The target is a bacterial AraC-type transcription regulator ligand-binding domain-containing protein.

Target sequence: MKSPTTVINLLADLPADSPEEVVSVLLAVPGLRVERIVSTGQASPPGFYYDQPQAEWVAVLAGSADLRFADETEPQHLVAGDAVLIAAHRRHRVDRTESPTIWLAIHFGPDGELVEAG

Starting binder sequence: SLMERLLRRYREQRRKYGKRFARGKGNIKSFFEASLEELGIELSEEEAEELFEEFLSAVREIERRLR

Computed backbone of the complex, before any changes:
Amino acid sequence: MKSPTTVINLLADLPADSPEEVVSVLLAVPGLRVERIVSTGQASPPGFYYDQPQAEWVAVLAGSADLRFADETEPQHLVAGDAVLIAAHRRHRVDRTESPTIWLAIHFGPDGELVEAG
Amino acid sequence: SLMERLLRRYREQRRKYGKRFARGKGNIKSFFEASLEELGIELSEEEAEELFEEFLSAVREIERRLR
Repeated sequence: MKSPTTVINLLADLPADSPEEVVSVLLAVPGLRVERIVSTGQASPPGFYYDQPQAEWVAVLAGSADLRFADETEPQHLVAGDAVLIAAHRRHRVDRTESPTIWLAIHFGPDGELVEAG
Repeated sequence: SLMERLLRRYREQRRKYGKRFARGKGNIKSFFEASLEELGIELSEEEAEELFEEFLSAVREIERRLR
């Protein structure tokens, strides 16, 4: 009898080159959403900063990226193994991604609630 | 018109950068503000608020059609 355990490898089965980042929802429950994001050189639109009601813990699993906070003068250069907590409403953007860059993103509300996007 | 310019920019950036920047009202508002700056458009706070509500409605319709 085989184990019922499901094992996924976040570094495997990468999507083919895409004009858009590929976002896969790994887990979604009340108060928590976990996503894998695969970037292939995408950056945030010019002048745009994210402003999200939920906190986000994000890690780079492979590749590299420049994550810029509006309240800092220099971007954070992130490489594989780096992770950062982005507080709710803290404005940030991605200036650059290596192709490929694999992110693990965990979104959670201030008290563990998720705010649904329209 | 100004709305037409804003929506043209939205569609171009949406096509180029994907859906992630447009997830949620807060991100759409940030994009709206960045678009005004990029296009060199200055509005009073009242004008910007009214225009944003119209922009938000239009963006939500665009995204509904894409689903």

All structures and outcomes here are a model's predictions, not laboratory measurements.

The starting binder is the template, and the first change is p.Arg9Lys. In helix 1, Arg9 donates a hydrogen bond to the backbone of target Pro46. The design ranks lower and is set aside. Lys9 finds no stable partner, so positive charge alone does not seem to replace arginine's longer, forked side chain.

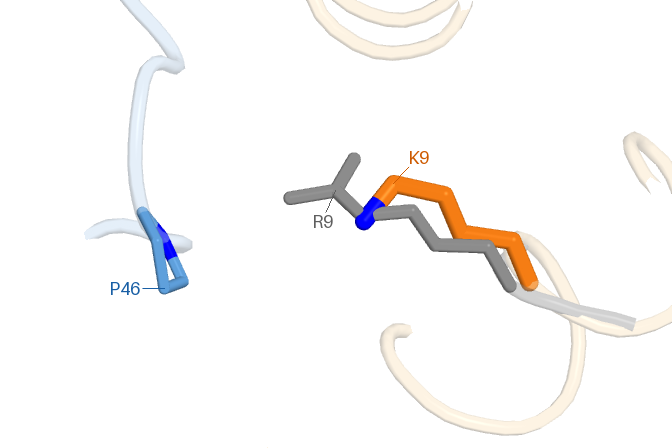
The p.Arg9Lys change beside target Pro46, with the old side chain gray, the new one orange and target residues blue. The close-ups each come from a single predicted structure, whose polar contacts are dashed; the text goes by what most predictions agree on, which may be fewer bonds.

Further along helix 1, p.Arg14Pro replaces an arginine that forms a salt bridge with target Glu20. The change is predicted to be strongly deleterious, and the model cannot place the binder reliably. Proline removes the charge and lacks the backbone NH that a helix needs, so the damage may extend to the fold.

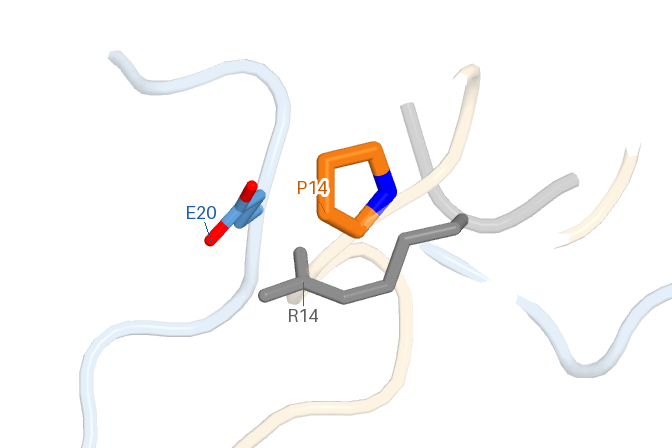
The p.Arg14Pro change with target Glu20.

The change p.Phe21Ala falls in the loop after helix 1, where Phe21 rests against target Pro45 and Phe48. By the model, this design is less likely to bind. Ala21 still meets Phe48 but not Pro45, while binder Arg20 gains a hydrogen bond to target Tyr50 and leaves target Ile37. A methyl group probably covers too little of this nonpolar patch.

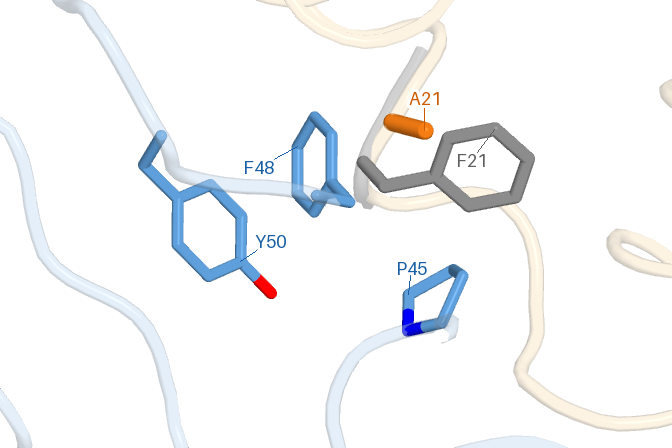
The p.Phe21Ala change with target Pro45, Phe48 and Tyr50.

In p.Lys19His + p.Phe31Gln, the outgoing loop lysine only grazes target Glu20, and the helix 2 phenylalanine lies against target Phe48. The pair ranks lower. His19 has no lasting contact, Gln31 stays against Phe48, and binder Arg20 adds a hydrogen bond to target Tyr50. A polar amide may be a poorer neighbor for Phe48 than another ring, though either change could be responsible.

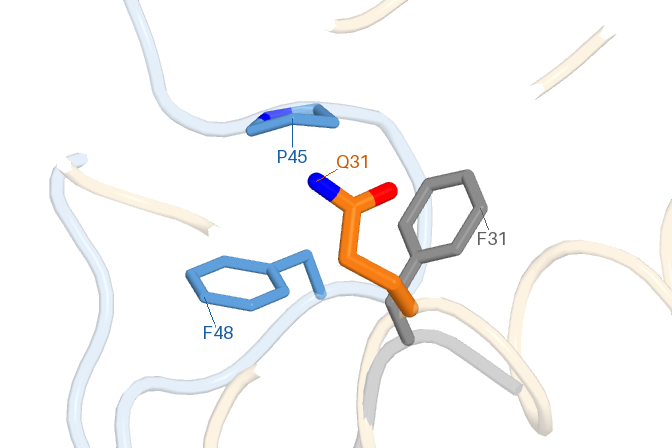
The p.Phe31Gln change with target Pro45 and Phe48.

The design p.Tyr17Trp + p.Arg67Thr alters a helix 1 tyrosine lying along target Ala43, Ser44, Pro45 and Pro46, and a C-terminal arginine with no regular partner. It is much less likely to bind, by the model, which finds no dependable arrangement for the complex. Tryptophan may be too bulky against that target loop, although the changes are not tested separately.

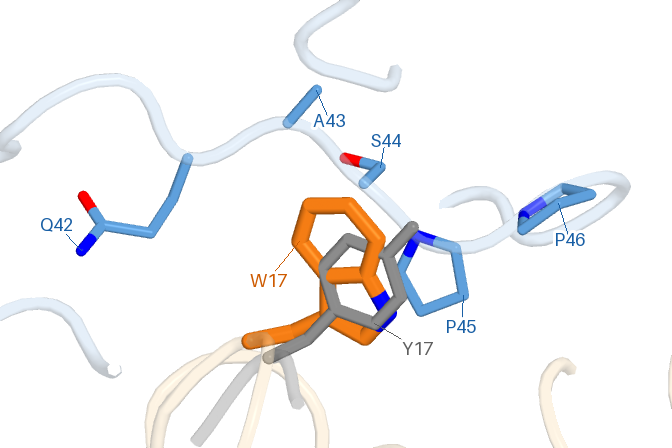
The p.Tyr17Trp change with target residues Gln42 through Pro46.

The same tyrosine is replaced in p.Tyr17Met + p.Glu33Asp, along with a helix 2 glutamate that brushes target Arg91. The predicted effect is neutral, and the template stays. Met17 makes only light contact with target Glu20, Glu21, Gln42, Ala43 and Tyr50, Asp33 has no stable partner, and binder Arg20 now leans on target Val23. Flexible methionine may adapt where a larger, rigid ring cannot.

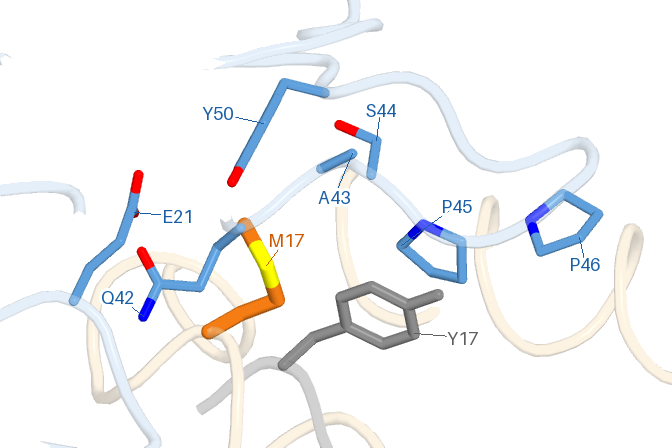
The p.Tyr17Met change with target Glu21, Gln42 through Pro46, and Tyr50.

In helix 2, p.Gly26Tyr adds a side chain where glycine scarcely reaches target Asp51. The change is predicted to be beneficial, and this design becomes the template. Tyr26 settles against target Asp51, Pro53 and His89. Aromatic rings sit well on proline and histidine, so the gain probably comes from covering surface that glycine leaves open. Replacing glycine may also steady the helix.

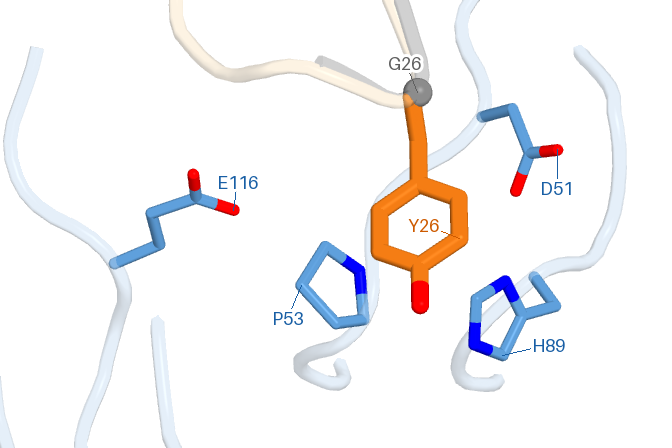
The p.Gly26Tyr change with target Asp51, Pro53, His89 and Glu116.

The pair p.Phe21Met + p.Arg23Glu acts on the binder loop. Phe21 covers target Pro45 and Phe48, while Arg23 forms a salt bridge with target Glu35 but also lies near the positive target Arg33. The design ranks far lower, with no trustworthy placement of the binder. Losing the ring and bringing a negative charge toward Glu35 are both plausible causes.

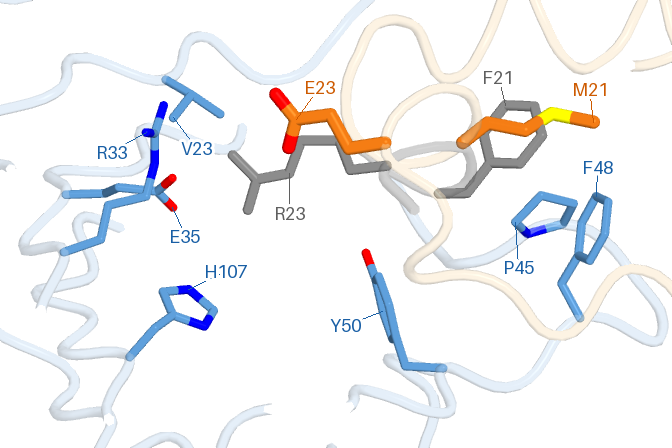
The p.Phe21Met and p.Arg23Glu changes with target residues including Arg33, Glu35, Pro45 and Phe48.

With p.Arg20Met + p.Phe21Met, the same phenylalanine goes together with its loop neighbor, which forms a salt bridge with target Glu21 and lies against target Ile37 and Tyr50. The model finds this pair strongly deleterious and is unsure how the proteins would meet. Methionine cannot supply the salt bridge, but p.Phe21Met is common to this design and the previous one and may contribute to both losses.

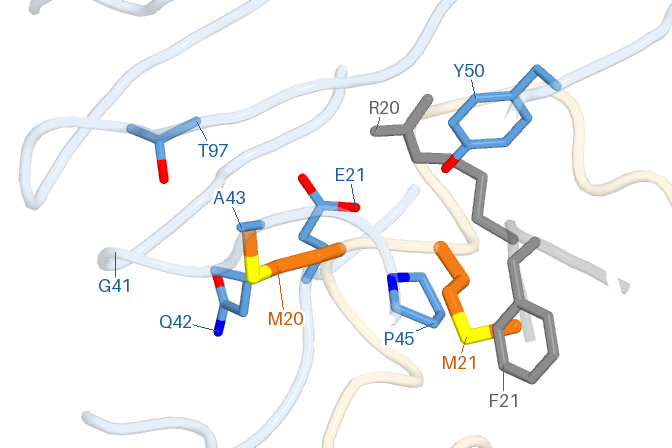
The p.Arg20Met and p.Phe21Met changes laid onto the earlier design's pose, with target residues including Glu21, Pro45 and Tyr50.

Next, p.Tyr10Phe + p.Phe21Ile combines a helix 1 position that has no consistent target contact with another substitution over target Pro45 and Phe48. The design ranks lower. Ile21 reaches both residues and Phe10 remains out of contact, but binder Arg9 loses its hydrogen bond to target Pro46. A branched chain may fit less well than a flat ring, or the missing Tyr10 hydroxyl may shift helix 1.

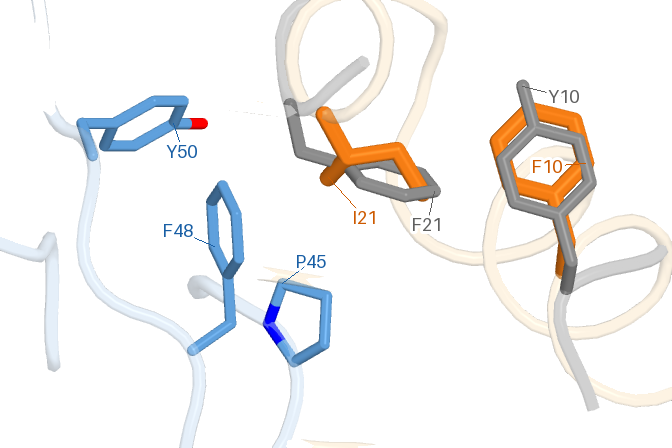
The p.Tyr10Phe and p.Phe21Ile changes with target Pro45, Phe48 and Tyr50.

The design p.Arg9Tyr + p.Lys25Arg exchanges the arginine bonded to the backbone of target Pro46 and a helix 2 lysine with no stable target partner. By the model it is more likely to bind, and both changes enter the template. Tyr9 only skims Pro46 and Arg25 makes no lasting contact, while binder Arg20 gains contact with target Val23 and a hydrogen bond to target Tyr50. The benefit may be indirect, but similar Arg20 contacts arise in designs that do not improve, so the contacts leave it largely unexplained.

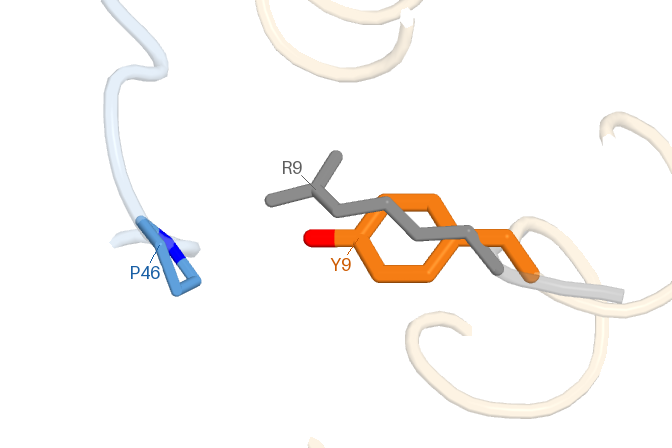
The p.Arg9Tyr change with target Pro46.

In this template, helix 2 residue Glu33 forms a salt bridge with target Arg91, and p.Glu33Pro replaces it. The design ranks far lower. Pro33 holds no contact with the target. Since aspartate is tolerated here in an earlier pair without a stable contact either, distortion of the helix is a likelier explanation than the lost bridge alone.

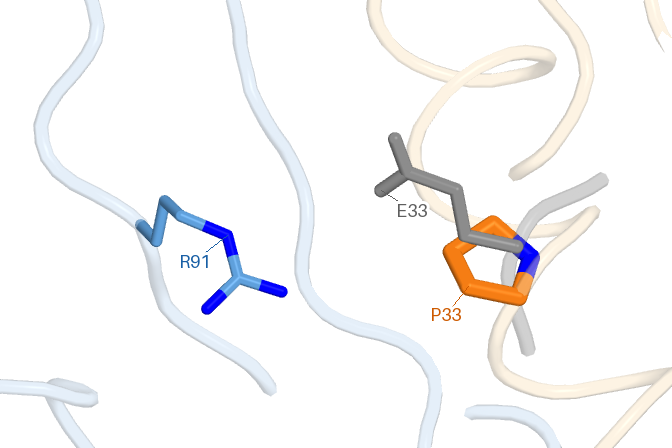
The p.Glu33Pro change with target Arg91.

At the C terminus, p.Arg67Asn replaces a residue with no persistent target contact. The ranking is essentially unchanged, and the template keeps arginine. Asn67 is equally unengaged. This tolerance suggests, without proving, that tryptophan is the main problem in p.Tyr17Trp + p.Arg67Thr.

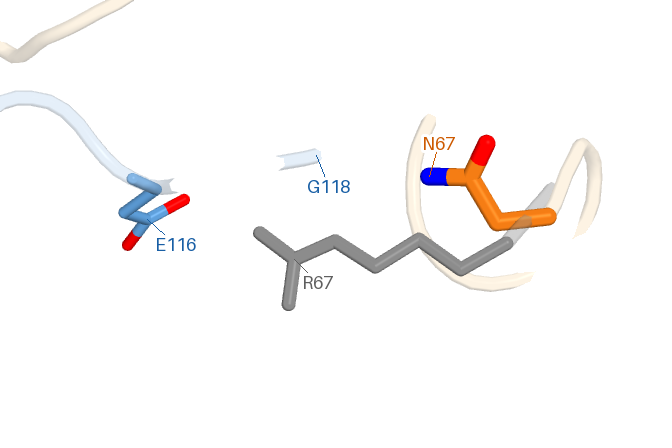
The p.Arg67Asn change with target Glu116 and Gly118.

The change p.Arg20Leu removes a loop side chain that forms a salt bridge with target Glu21, lies against target Val23, Ile37 and Tyr50, and hydrogen bonds to that tyrosine. The design is far less likely to bind, by the model, and no reliable complex emerges. The site appears to need both parts of arginine, a long stem for the nonpolar surface and a charged, hydrogen-bonding tip. Leucine offers only a shorter nonpolar group.

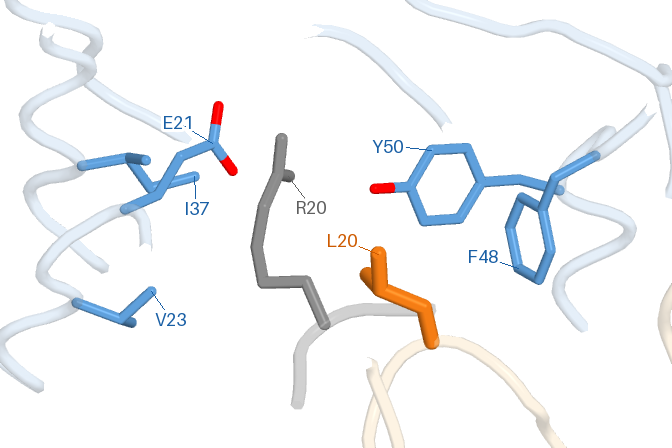
The p.Arg20Leu change with target Glu21, Val23, Ile37, Phe48 and Tyr50.

Back in helix 2, p.Tyr26Glu replaces the ring resting on target Asp51, Pro53 and His89. The prediction is deleterious. Glu26 keeps only Asp51, placing two negative charges together. Binder Phe31 gains contact with target Pro45, but the hydrogen bond from binder Arg20 to target Tyr50 and the bridge from binder Glu33 to target Arg91 disappear. Lost coverage probably matters, with repulsion perhaps adding to the cost.

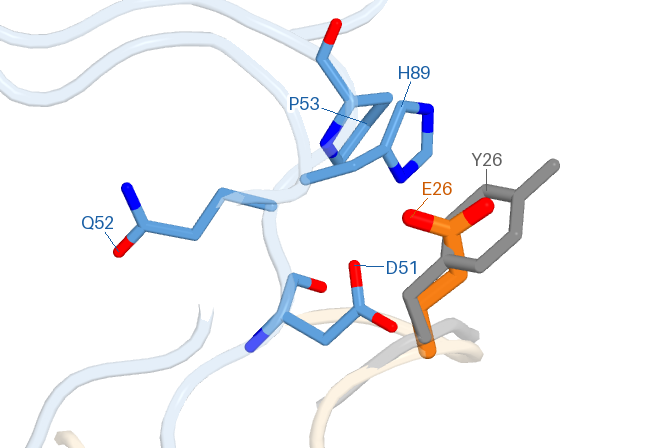
The p.Tyr26Glu change with target Asp51, Gln52, Pro53 and His89.

With p.Tyr26Ser, a small, uncharged residue takes that place over target Asp51, Pro53 and His89. It ranks lower than the template. Ser26 hydrogen bonds to the Asp51 backbone but misses Pro53 and His89, and binder Arg20, Phe31 and Glu33 respond as they do to glutamate. Glycine, glutamate and serine all trail tyrosine, which points to the ring's coverage as the useful feature.

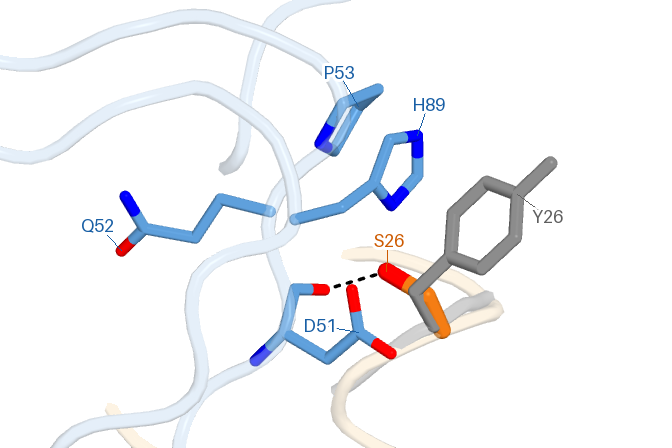
The p.Tyr26Ser change with target Asp51, Gln52, Pro53 and His89.

The adjacent change p.Asn27Thr affects a helix 2 residue that nestles against target Phe48 and Tyr50 and hydrogen bonds to the backbone of target Asp51. A large drop in ranking follows. Thr27 retains Phe48 and bonds to the Asp51 backbone, including through its own backbone, but loses Tyr50. Binder Ala34 picks up Phe48, while binder Tyr17, Arg20 and Ser30 lose target Pro46, Ile37 and Phe48, respectively. Threonine's branching close to the backbone may shift how the whole binder sits.

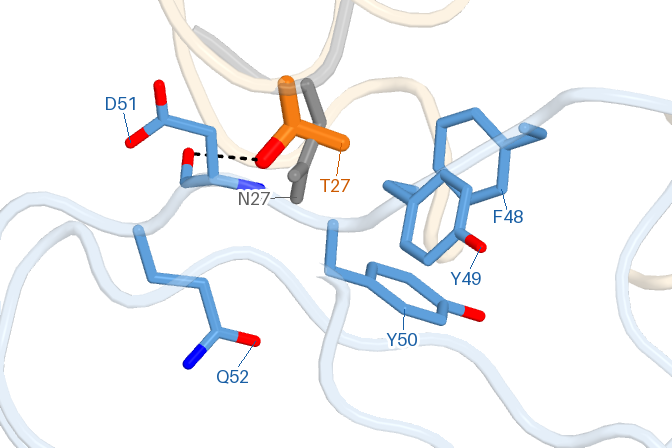
The p.Asn27Thr change with target residues Phe48 through Gln52.

In the loop, p.Arg23Ser removes the arginine that pairs with target Glu35 close to target Arg33. This is predicted to be neutral and is not carried forward. Ser23 has no regular partner, and binder Arg20 loses its hydrogen bond to target Tyr50. Attraction to Glu35 and repulsion from Arg33 may roughly cancel, so the missing bridge alone is unlikely to explain the result of p.Phe21Met + p.Arg23Glu.

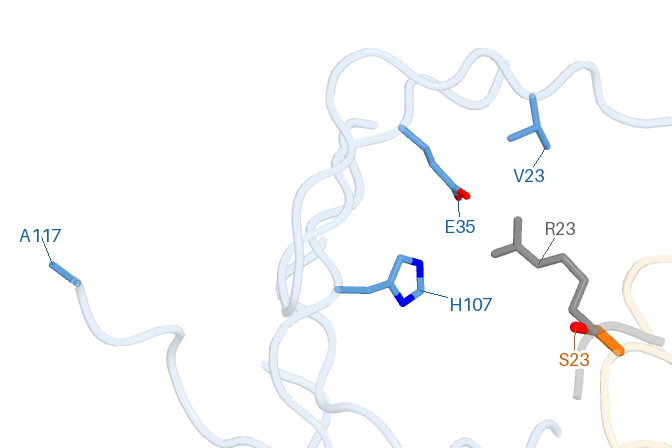
The p.Arg23Ser change with target Val23, Glu35, His107 and Ala117.

The design p.Tyr9Phe + p.Arg20His alters the helix 1 tyrosine that skims target Pro46 and the loop arginine spanning target Glu21, Val23, Ile37 and Tyr50. By the model, binding is less likely. Phe9 has no stable contact. His20 touches Glu21 and Val23 and hydrogen bonds to the Glu21 backbone, but lacks the salt bridge and misses Ile37 and Tyr50. Binder Arg14 also loses its bridge to target Glu20. The shorter, mostly uncharged histidine is the likelier cause, though the changes cannot be separated.

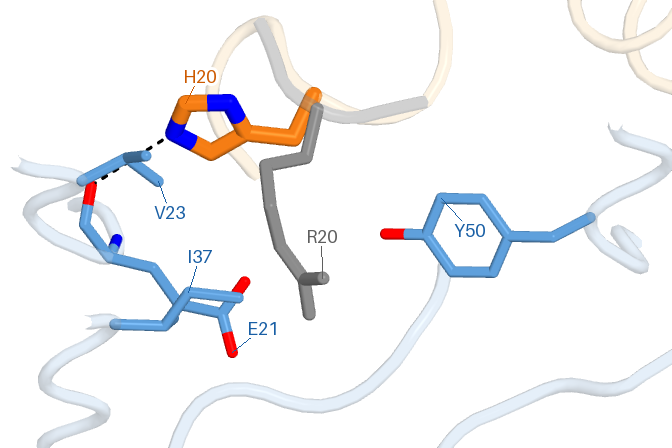
The p.Arg20His change with target Glu21, Val23, Ile37 and Tyr50.

The best design overall carries p.Arg9Tyr + p.Lys25Arg + p.Gly26Tyr. It ranks far higher than the starting binder, and the model is confident in its interface.

Final binder sequence: SLMERLLRYYREQRRKYGKRFARGRYNIKSFFEASLEELGIELSEEEAEELFEEFLSAVREIERRLR

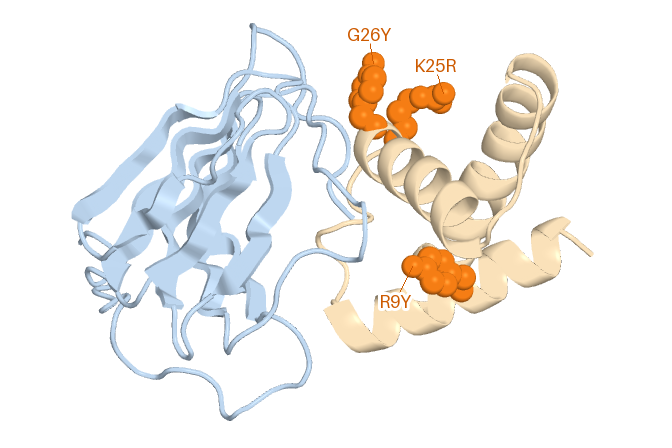
The final complex, with the target pale blue, the binder pale orange and the side chains that differ from the start as orange spheres.

The predictions favor a binder that covers the target loop from Ala43 to Pro53 and pairs charges at its edges. On the binder, they favor a long, positive arginine at 20 for target Glu21, Val23, Ile37 and Tyr50, phenylalanine at 21 over target Pro45 and Phe48, tyrosine at 26 over target Pro53 and His89, and asparagine at 27 beside target Tyr50 and Asp51. Binder Phe31 is worth keeping against target Phe48, on evidence from a paired change. Binder Ser30 and Ala34 also meet this loop but remain untested.

Binder Arg14 and Glu33 complement target Glu20 and Arg91, although the value of those bridges is not isolated. Tyr9 and Arg25 are favored as a pair, for unclear reasons. Positions 23 and 67 tolerate the small polar residues tried singly, and position 17 accepts methionine in the pair tested. The predictions argue against proline at helical positions 14 and 33, shorter or uncharged residues at 20, nonaromatic residues at 21, small or acidic residues at 26, threonine at 27 and, less certainly, tryptophan at 17.